Researcher: The target is a bacterial DUF2241 domain-containing protein, and the binder is a 122-residue nanobody.

Target sequence: MSGETDLKTLMQTMTARLDASVYVFATLVSDTIPADITPRMMFEENEGTTYILKQSDAKRHNLPHEFPCKMITLDVHSSLEAVGFIAQISGALAEEGMGVNPVSGFYHDHLFVPLGKEADAMRILAQLSEPQI

Starting nanobody: QVQLVESGGGLVQPGGSLRLSCAASGFTFSKYYLTWVRQAPGKGPEWIADISPSGTIERDDSTKGRFTISRDNAKNTLYLQMTSLKPEDTALYYCTAAALVVDPGSPGAGYRGPGTQVTVSS

Modelled complex:
Amino acid sequence: MSGETDLKTLMQTMTARLDASVYVFATLVSDTIPADITPRMMFEENEGTTYILKQSDAKRHNLPHEFPCKMITLDVHSSLEAVGFIAQISGALAEEGMGVNPVSGFYHDHLFVPLGKEADAMRILAQLSEPQI
Amino acid sequence: QVQLVESGGGLVQPGGSLRLSCAASGFTFSKYYLTWVRQAPGKGPEWIADISPSGTIERDDSTKGRFTISRDNAKNTLYLQMTSLKPEDTALYYCTAAALVVDPGSPGAGYRGPGTQVTVSS
Repeated sequence: MSGETDLKTLMQTMTARLDASVYVFATLVSDTIPADITPRMMFEENEGTTYILKQSDAKRHNLPHEFPCKMITLDVHSSLEAVGFIAQISGALAEEGMGVNPVSGFYHDHLFVPLGKEADAMRILAQLSEPQI
Repeated sequence: QVQLVESGGGLVQPGGSLRLSCAASGFTFSKYYLTWVRQAPGKGPEWIADISPSGTIERDDSTKGRFTISRDNAKNTLYLQMTSLKPEDTALYYCTAAALVVDPGSPGAGYRGPGTQVTVSS
């Protein structure tokens, strides 16, 4: 069964889950990431490989990193063909001044929001999921 | 009603100490992710430290040796112990609380207090 495409249904059925860890973006030109690190994201770019990984791992291994952030997982099975879901969520967060980084996984969308703004983000997501009368 | 109310701010000389408190009510405090943030006039918000429901702490490196975050779940209170204060620490300090899970139709999942002013000046 394909995921849900109806925007109203997606907004009204999503559960937002805030991960407890602090994450960072790192770039490594070496193709060897320390063996005790399990990154949330790896994406090869021409300049090197981008990782999203725990801030604690970056600090422990003295890895250069930026954009301390929190991960929020949208626990709804959205279709990869869904129109407007991530755009609407990103727009609502941007109205609060957040530079959010969405990552669309096979099963769920994940939002990486600036550290210190996660309470605002969770509030906005709760407001977006409120049913209309 | 949900409330977060900060206290303990004020005027202090450089090198001094303050203990900020954030008193919470209206939600299950022990299940929330808690954060101290500060904002100086004309600047954006600056994260200081956070503490998870399980007690795991993350801190900004620039204040790491001077500021200590803690929580007392029995008193529904978050603390920030500040020492060796500098004029650059002058800001409005506020706390935030974020739920770890928000189900559809749940009441608000993120809260912010109005803040307490800290002024470090001779």

Where is the site?

Modeller: It centres on the target strand from Thr15 to Leu18 and the nearby helix carrying Glu118, Ala119, Met122 and Ala126. The nanobody's CDR3 loop pairs with that strand, backbone to backbone, and leans on the helix. Numbering is sequential along each chain, not by an antibody scheme. All structures and outcomes here are predictions, untested by experiment.

Researcher: Binder Val101, in CDR3, rests against target Arg17. If Val101→Ile were the only difference, would binding stay the same?

Modeller: No, it is predicted to fall sharply. No reliable binding arrangement emerges, which suggests that this strand-pairing stretch has little room for even one extra carbon.

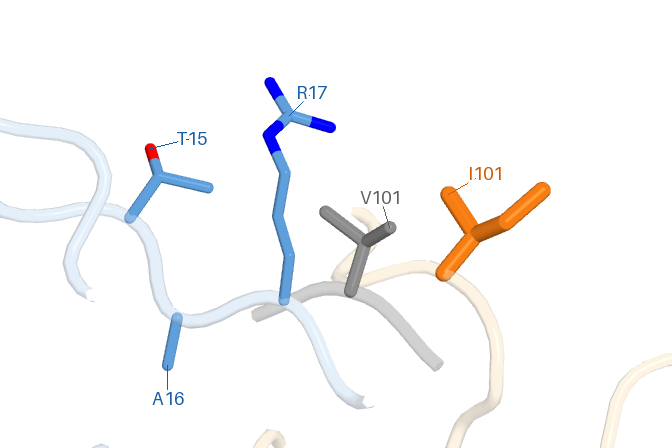
Val101→Ile is overlaid on the parent pose, with the old side chain gray, the new one orange, and target Thr15, Ala16 and Arg17 blue. Throughout, dashed lines are the polar contacts of just the one model drawn; the text counts only contacts that most of the models share.

Researcher: In the same loop, Asp103 hydrogen-bonds to target Thr15. Is Asp103→Ser good or bad for binding?

Modeller: Very bad, by prediction. The mutant cannot be placed confidently on the target. Serine is shorter and uncharged, so it may be a poorer partner for that threonine.

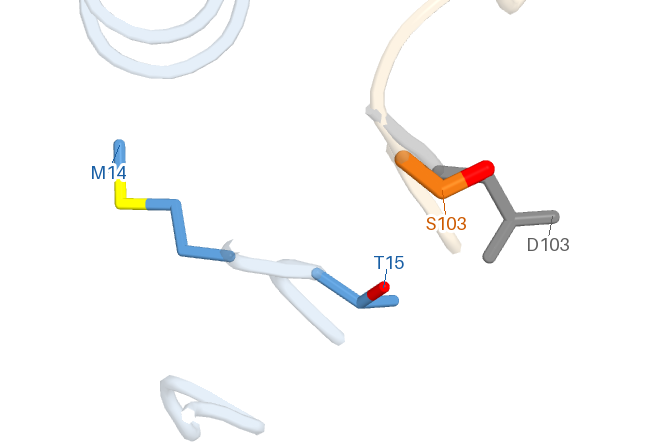
Asp103→Ser is shown beside target Met14 and Thr15.

Researcher: Tyr111 in CDR3 only grazes target Ala119. Gain, loss or no change from Tyr111→Ile?

Modeller: A large predicted loss, leaving the binding mode uncertain. So faint a contact hardly explains it; perhaps the ring supports the loop's own shape.

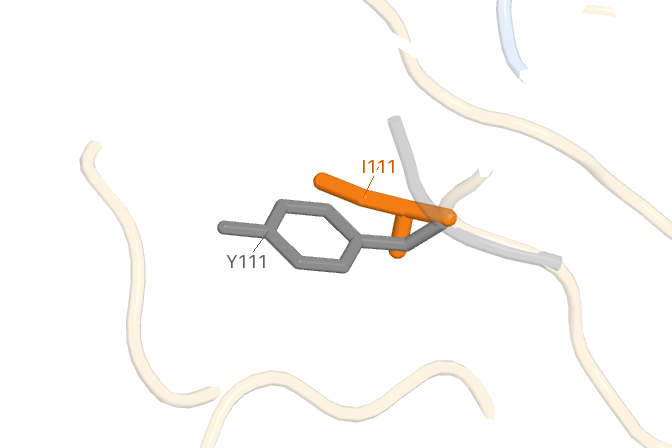
Tyr111→Ile is overlaid on the parent pose, with no target residue near enough to draw.

Researcher: Ala98, early in CDR3, sits against target Glu118 and Ala119. Should I expect Ala98→Met to leave binding intact?

Modeller: Expect it to get much worse. No convincing complex appears, probably because methionine overfills the space against the helix.

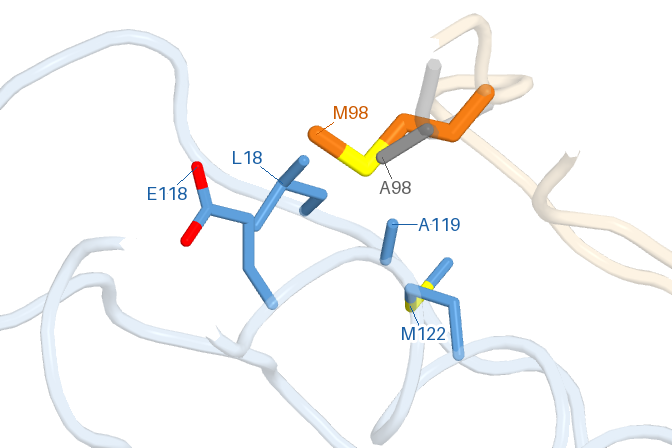
Ala98→Met is shown among target Leu18, Glu118, Ala119 and Met122.

Researcher: Back at binder Asp103, with its hydrogen bond to target Thr15, what consequence does Asp103→Glu have?

Modeller: Predicted binding becomes stronger, and this mutant becomes the parent sequence. Glutamate keeps the hydrogen bond, while binder Tyr33 gains contact with target Leu18. Taken with the serine result, this suggests that a carboxylate suits the position and that a longer reach lets the binder settle more comfortably.

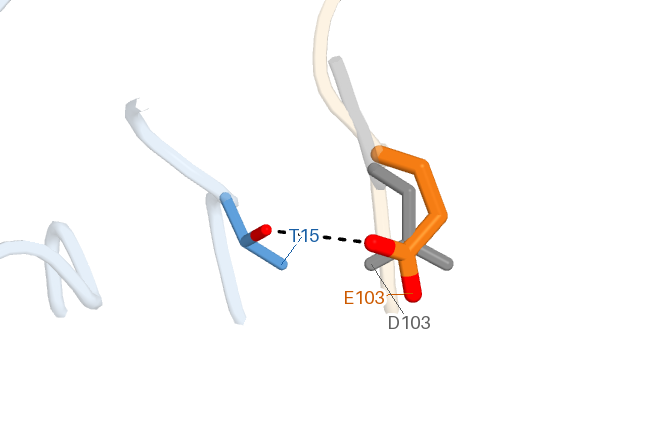
Asp103→Glu is shown next to target Thr15.

Researcher: Ala99 in CDR3 brushes target Leu18 and Met122. With Ala99→Leu as the only difference from the new parent sequence, would binding hold steady?

Modeller: No, computed binding drops steeply, and the nanobody has no well-defined placement. Those neighbours are hydrophobic, but the gap is probably too narrow for leucine.

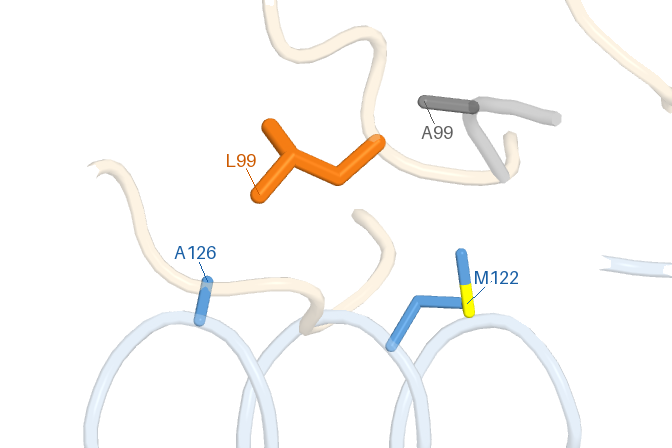
Ala99→Leu is overlaid on the parent pose near target Met122 and Ala126.

Researcher: Pro104 in CDR3 lies against target Thr13, Met14 and Thr15. Good or bad for binding: Pro104→Leu?

Modeller: Bad, according to the prediction. Leucine contacts target Met11, Met14 and Leu125, and its backbone hydrogen-bonds to target Met14 and Ser129. Binder Gly105 also gains a backbone bond to target Ala126. However, binder Val102 loses its packing against that alanine, and binder Glu103 loses its bond to target Thr15. Proline's rigid ring may hold these neighbours in place, which could outweigh the new contacts.

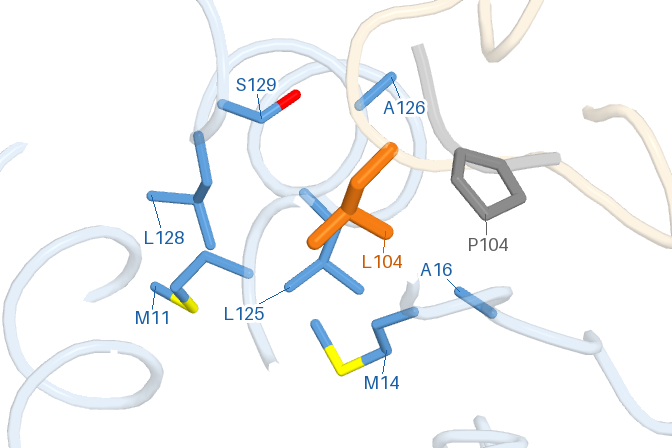
Pro104→Leu is shown with target residues including Met11, Met14, Leu125, Ala126 and Ser129.

Researcher: Take binder Ala98 again, against target Glu118 and Ala119. Gain, loss or no change from Ala98→Glu?

Modeller: A heavy loss is predicted, with no trustworthy picture of the interface. Since neutral methionine also fares badly, size is the likely shared problem. Repulsion from target Glu118 may add to it here.

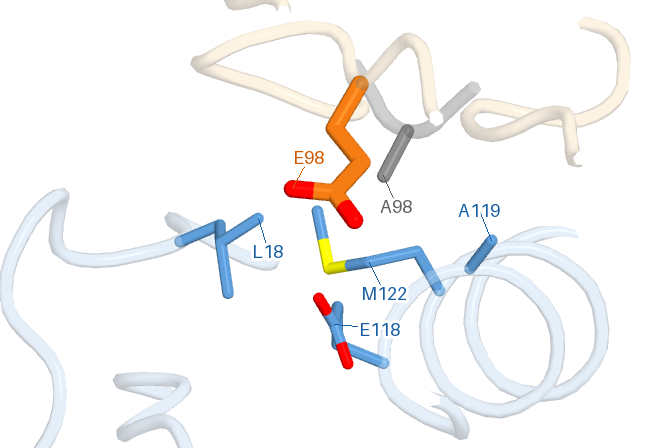
Ala98→Glu is shown among target Leu18, Glu118, Ala119 and Met122.

Researcher: Tyr33 in CDR1 contacts target Leu18, Ala20 and Lys70, hydrogen-bonding to that lysine and to the alanine's backbone. Should I expect Tyr33→Phe to leave binding intact, or alter it?

Modeller: Expect it to alter binding for the better, so it joins Glu103 in the parent sequence. The ring keeps all three packing partners without the hydrogen bonds. Binder Pro104 gains contact with target Gln12, while binder Ala98 loses target Glu118 and binder Gly105 loses a hydrogen bond to target Ser129. Possibly the hydroxyl's bonds do not repay the cost of taking it out of water.

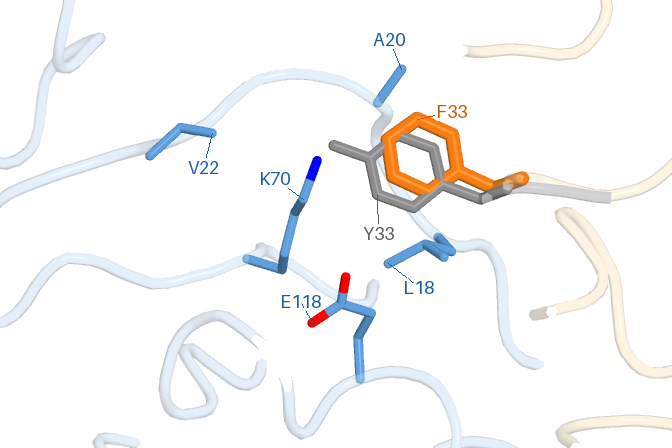
Tyr33→Phe is shown with target Leu18, Ala20, Val22, Lys70 and Glu118.

Researcher: Asp50 in CDR2 forms a salt bridge with target Lys70 but lies near the like-charged target Glu118. What does Asp50→Lys do to binding?

Modeller: Modelled binding becomes far weaker, and no dependable complex emerges. Reversing the charge probably turns the salt bridge into repulsion, and any attraction to the glutamate seems insufficient to compensate.

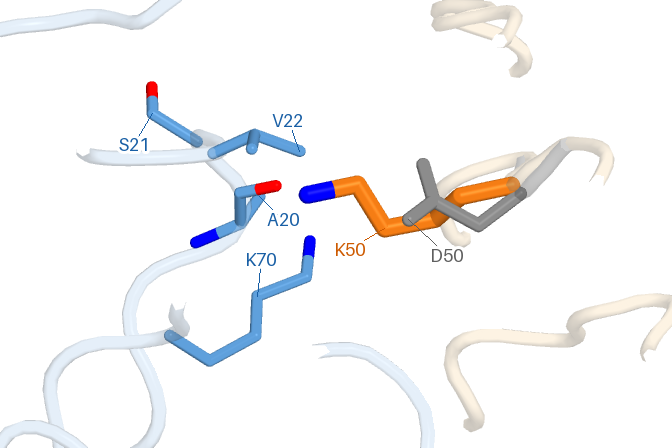
Asp50→Lys is overlaid on the parent pose beside target Ala20, Ser21, Val22 and Lys70.

Researcher: Ala109 in CDR3 rests on target Met122. If Ala109→Tyr were the only change, would binding remain the same?

Modeller: No, it is predicted to decrease greatly. Tyrosine contacts target Ala126 instead, which suggests that the ring cannot fit where the methyl group meets the methionine.

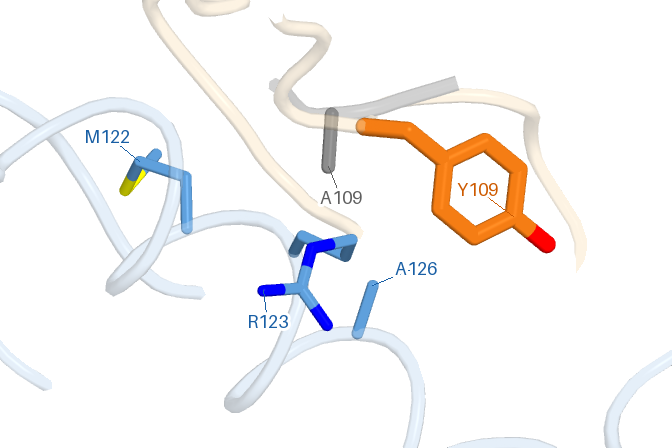
Ala109→Tyr is shown beside target Met122, Arg123 and Ala126.

Researcher: Binder Tyr111 still makes only marginal contact with target Ala119. Is Tyr111→Leu good or bad?

Modeller: Bad for predicted binding. Leucine just skims the same alanine, so the contacts offer no explanation. With both leucine and isoleucine losing, the tyrosine may matter within the nanobody itself.

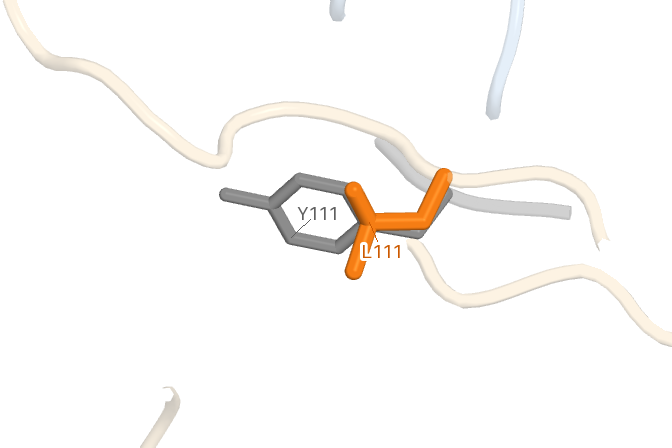
Tyr111→Leu is shown with no target residue close enough to include.

Researcher: Next door, binder Gly110 lightly touches target Ala119 and Arg123. Gain, loss or no change from Gly110→Tyr?

Modeller: A large computed loss, with the binder's position unresolved. The ring may collide with the helix, or the loop may need a backbone bend that only glycine makes easily.

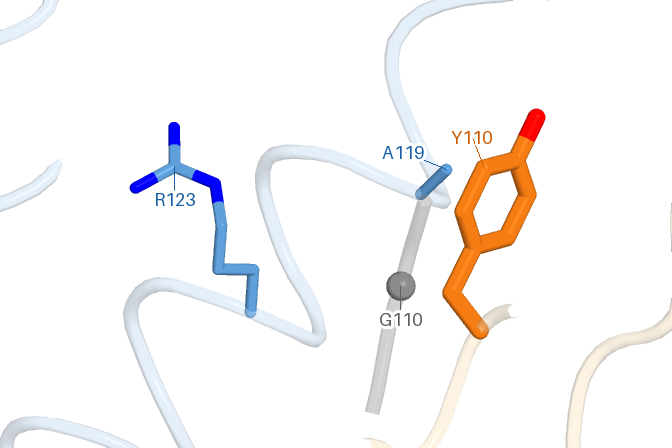
Gly110→Tyr is shown near target Ala119 and Arg123.

Researcher: Phe29 in CDR1 has no consistent contact with the target. Should I expect Phe29→Leu to leave binding as it is?

Modeller: No, expect it to improve, and the parent sequence takes this change too. Leucine makes no steady target contact either. Elsewhere, binder Pro104 now meets target Ser129, and the backbone of binder Gly105 hydrogen-bonds to target Ala126 and Ser129. Repacking inside the nanobody might adjust how its loops sit, though the contacts show no direct link.

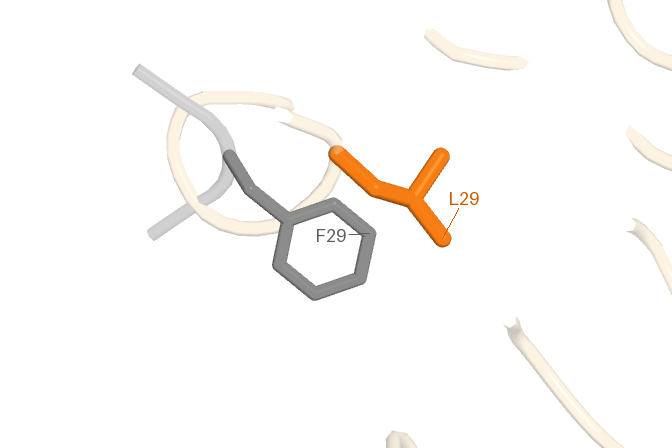
Phe29→Leu is shown with no target residue in drawing range.

Researcher: Thr96, at the base of CDR3, makes glancing contact with target Gly116, Glu118 and Ala119. What consequence does Thr96→His have?

Modeller: Predicted binding becomes much weaker. Histidine presses against target Glu118 and Ala119, but framework Val37 and Pro45 lose target Leu115, and framework Tyr94 loses target Gly116. The larger side chain seems to prop the framework away from that target loop.

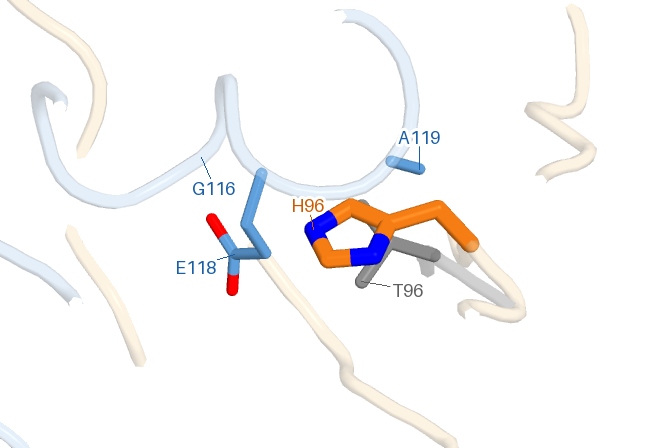
Thr96→His is shown with target Gly116, Glu118 and Ala119.

Researcher: Which design comes out best overall?

Modeller: The one carrying Phe29→Leu/Tyr33→Phe/Asp103→Glu. It is predicted to bind far better than the starting nanobody, and its interface is modelled with confidence.

Its sequence: QVQLVESGGGLVQPGGSLRLSCAASGFTLSKYFLTWVRQAPGKGPEWIADISPSGTIERDDSTKGRFTISRDNAKNTLYLQMTSLKPEDTALYYCTAAALVVEPGSPGAGYRGPGTQVTVSS

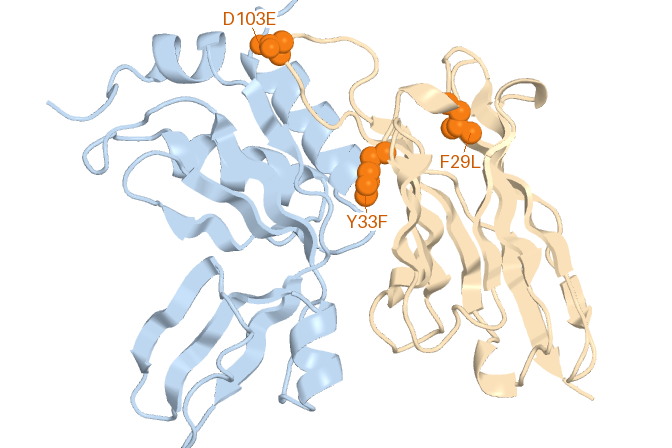
The whole final complex has the target in pale blue and the binder in pale orange, with binder Leu29, Phe33 and Glu103 as orange spheres.

Researcher: So what does this target want from a binder?

Modeller: The predictions favor a CDR3 that pairs closely with the target strand, with binder Leu100 and Val102 bonding to the backbones of target Leu18 and Ala16. Along that loop, they prefer valine at 101 against target Arg17, a long acidic side chain at 103 for target Thr15, and proline at 104, followed by the backbone bonds of Gly105 to the helix.

Outside CDR3, they favor a ring without a hydroxyl at binder position 33, near target Ala20, and leucine at 29, apparently for indirect reasons. Framework Val37, Pro45 and Trp47 gather around target Leu115, and framework Tyr94 meets target Gly116. Binder Asp60 and Arg112 add salt bridges to target Lys59 and Asp120, respectively.

The main thing they disfavor is bulk facing the target helix: binder Thr96, Ala98, Ala99, Ala109 and Gly110 each do much better than the larger replacements tried. They also argue against a positive charge at binder position 50 and an aliphatic substitute for binder Tyr111.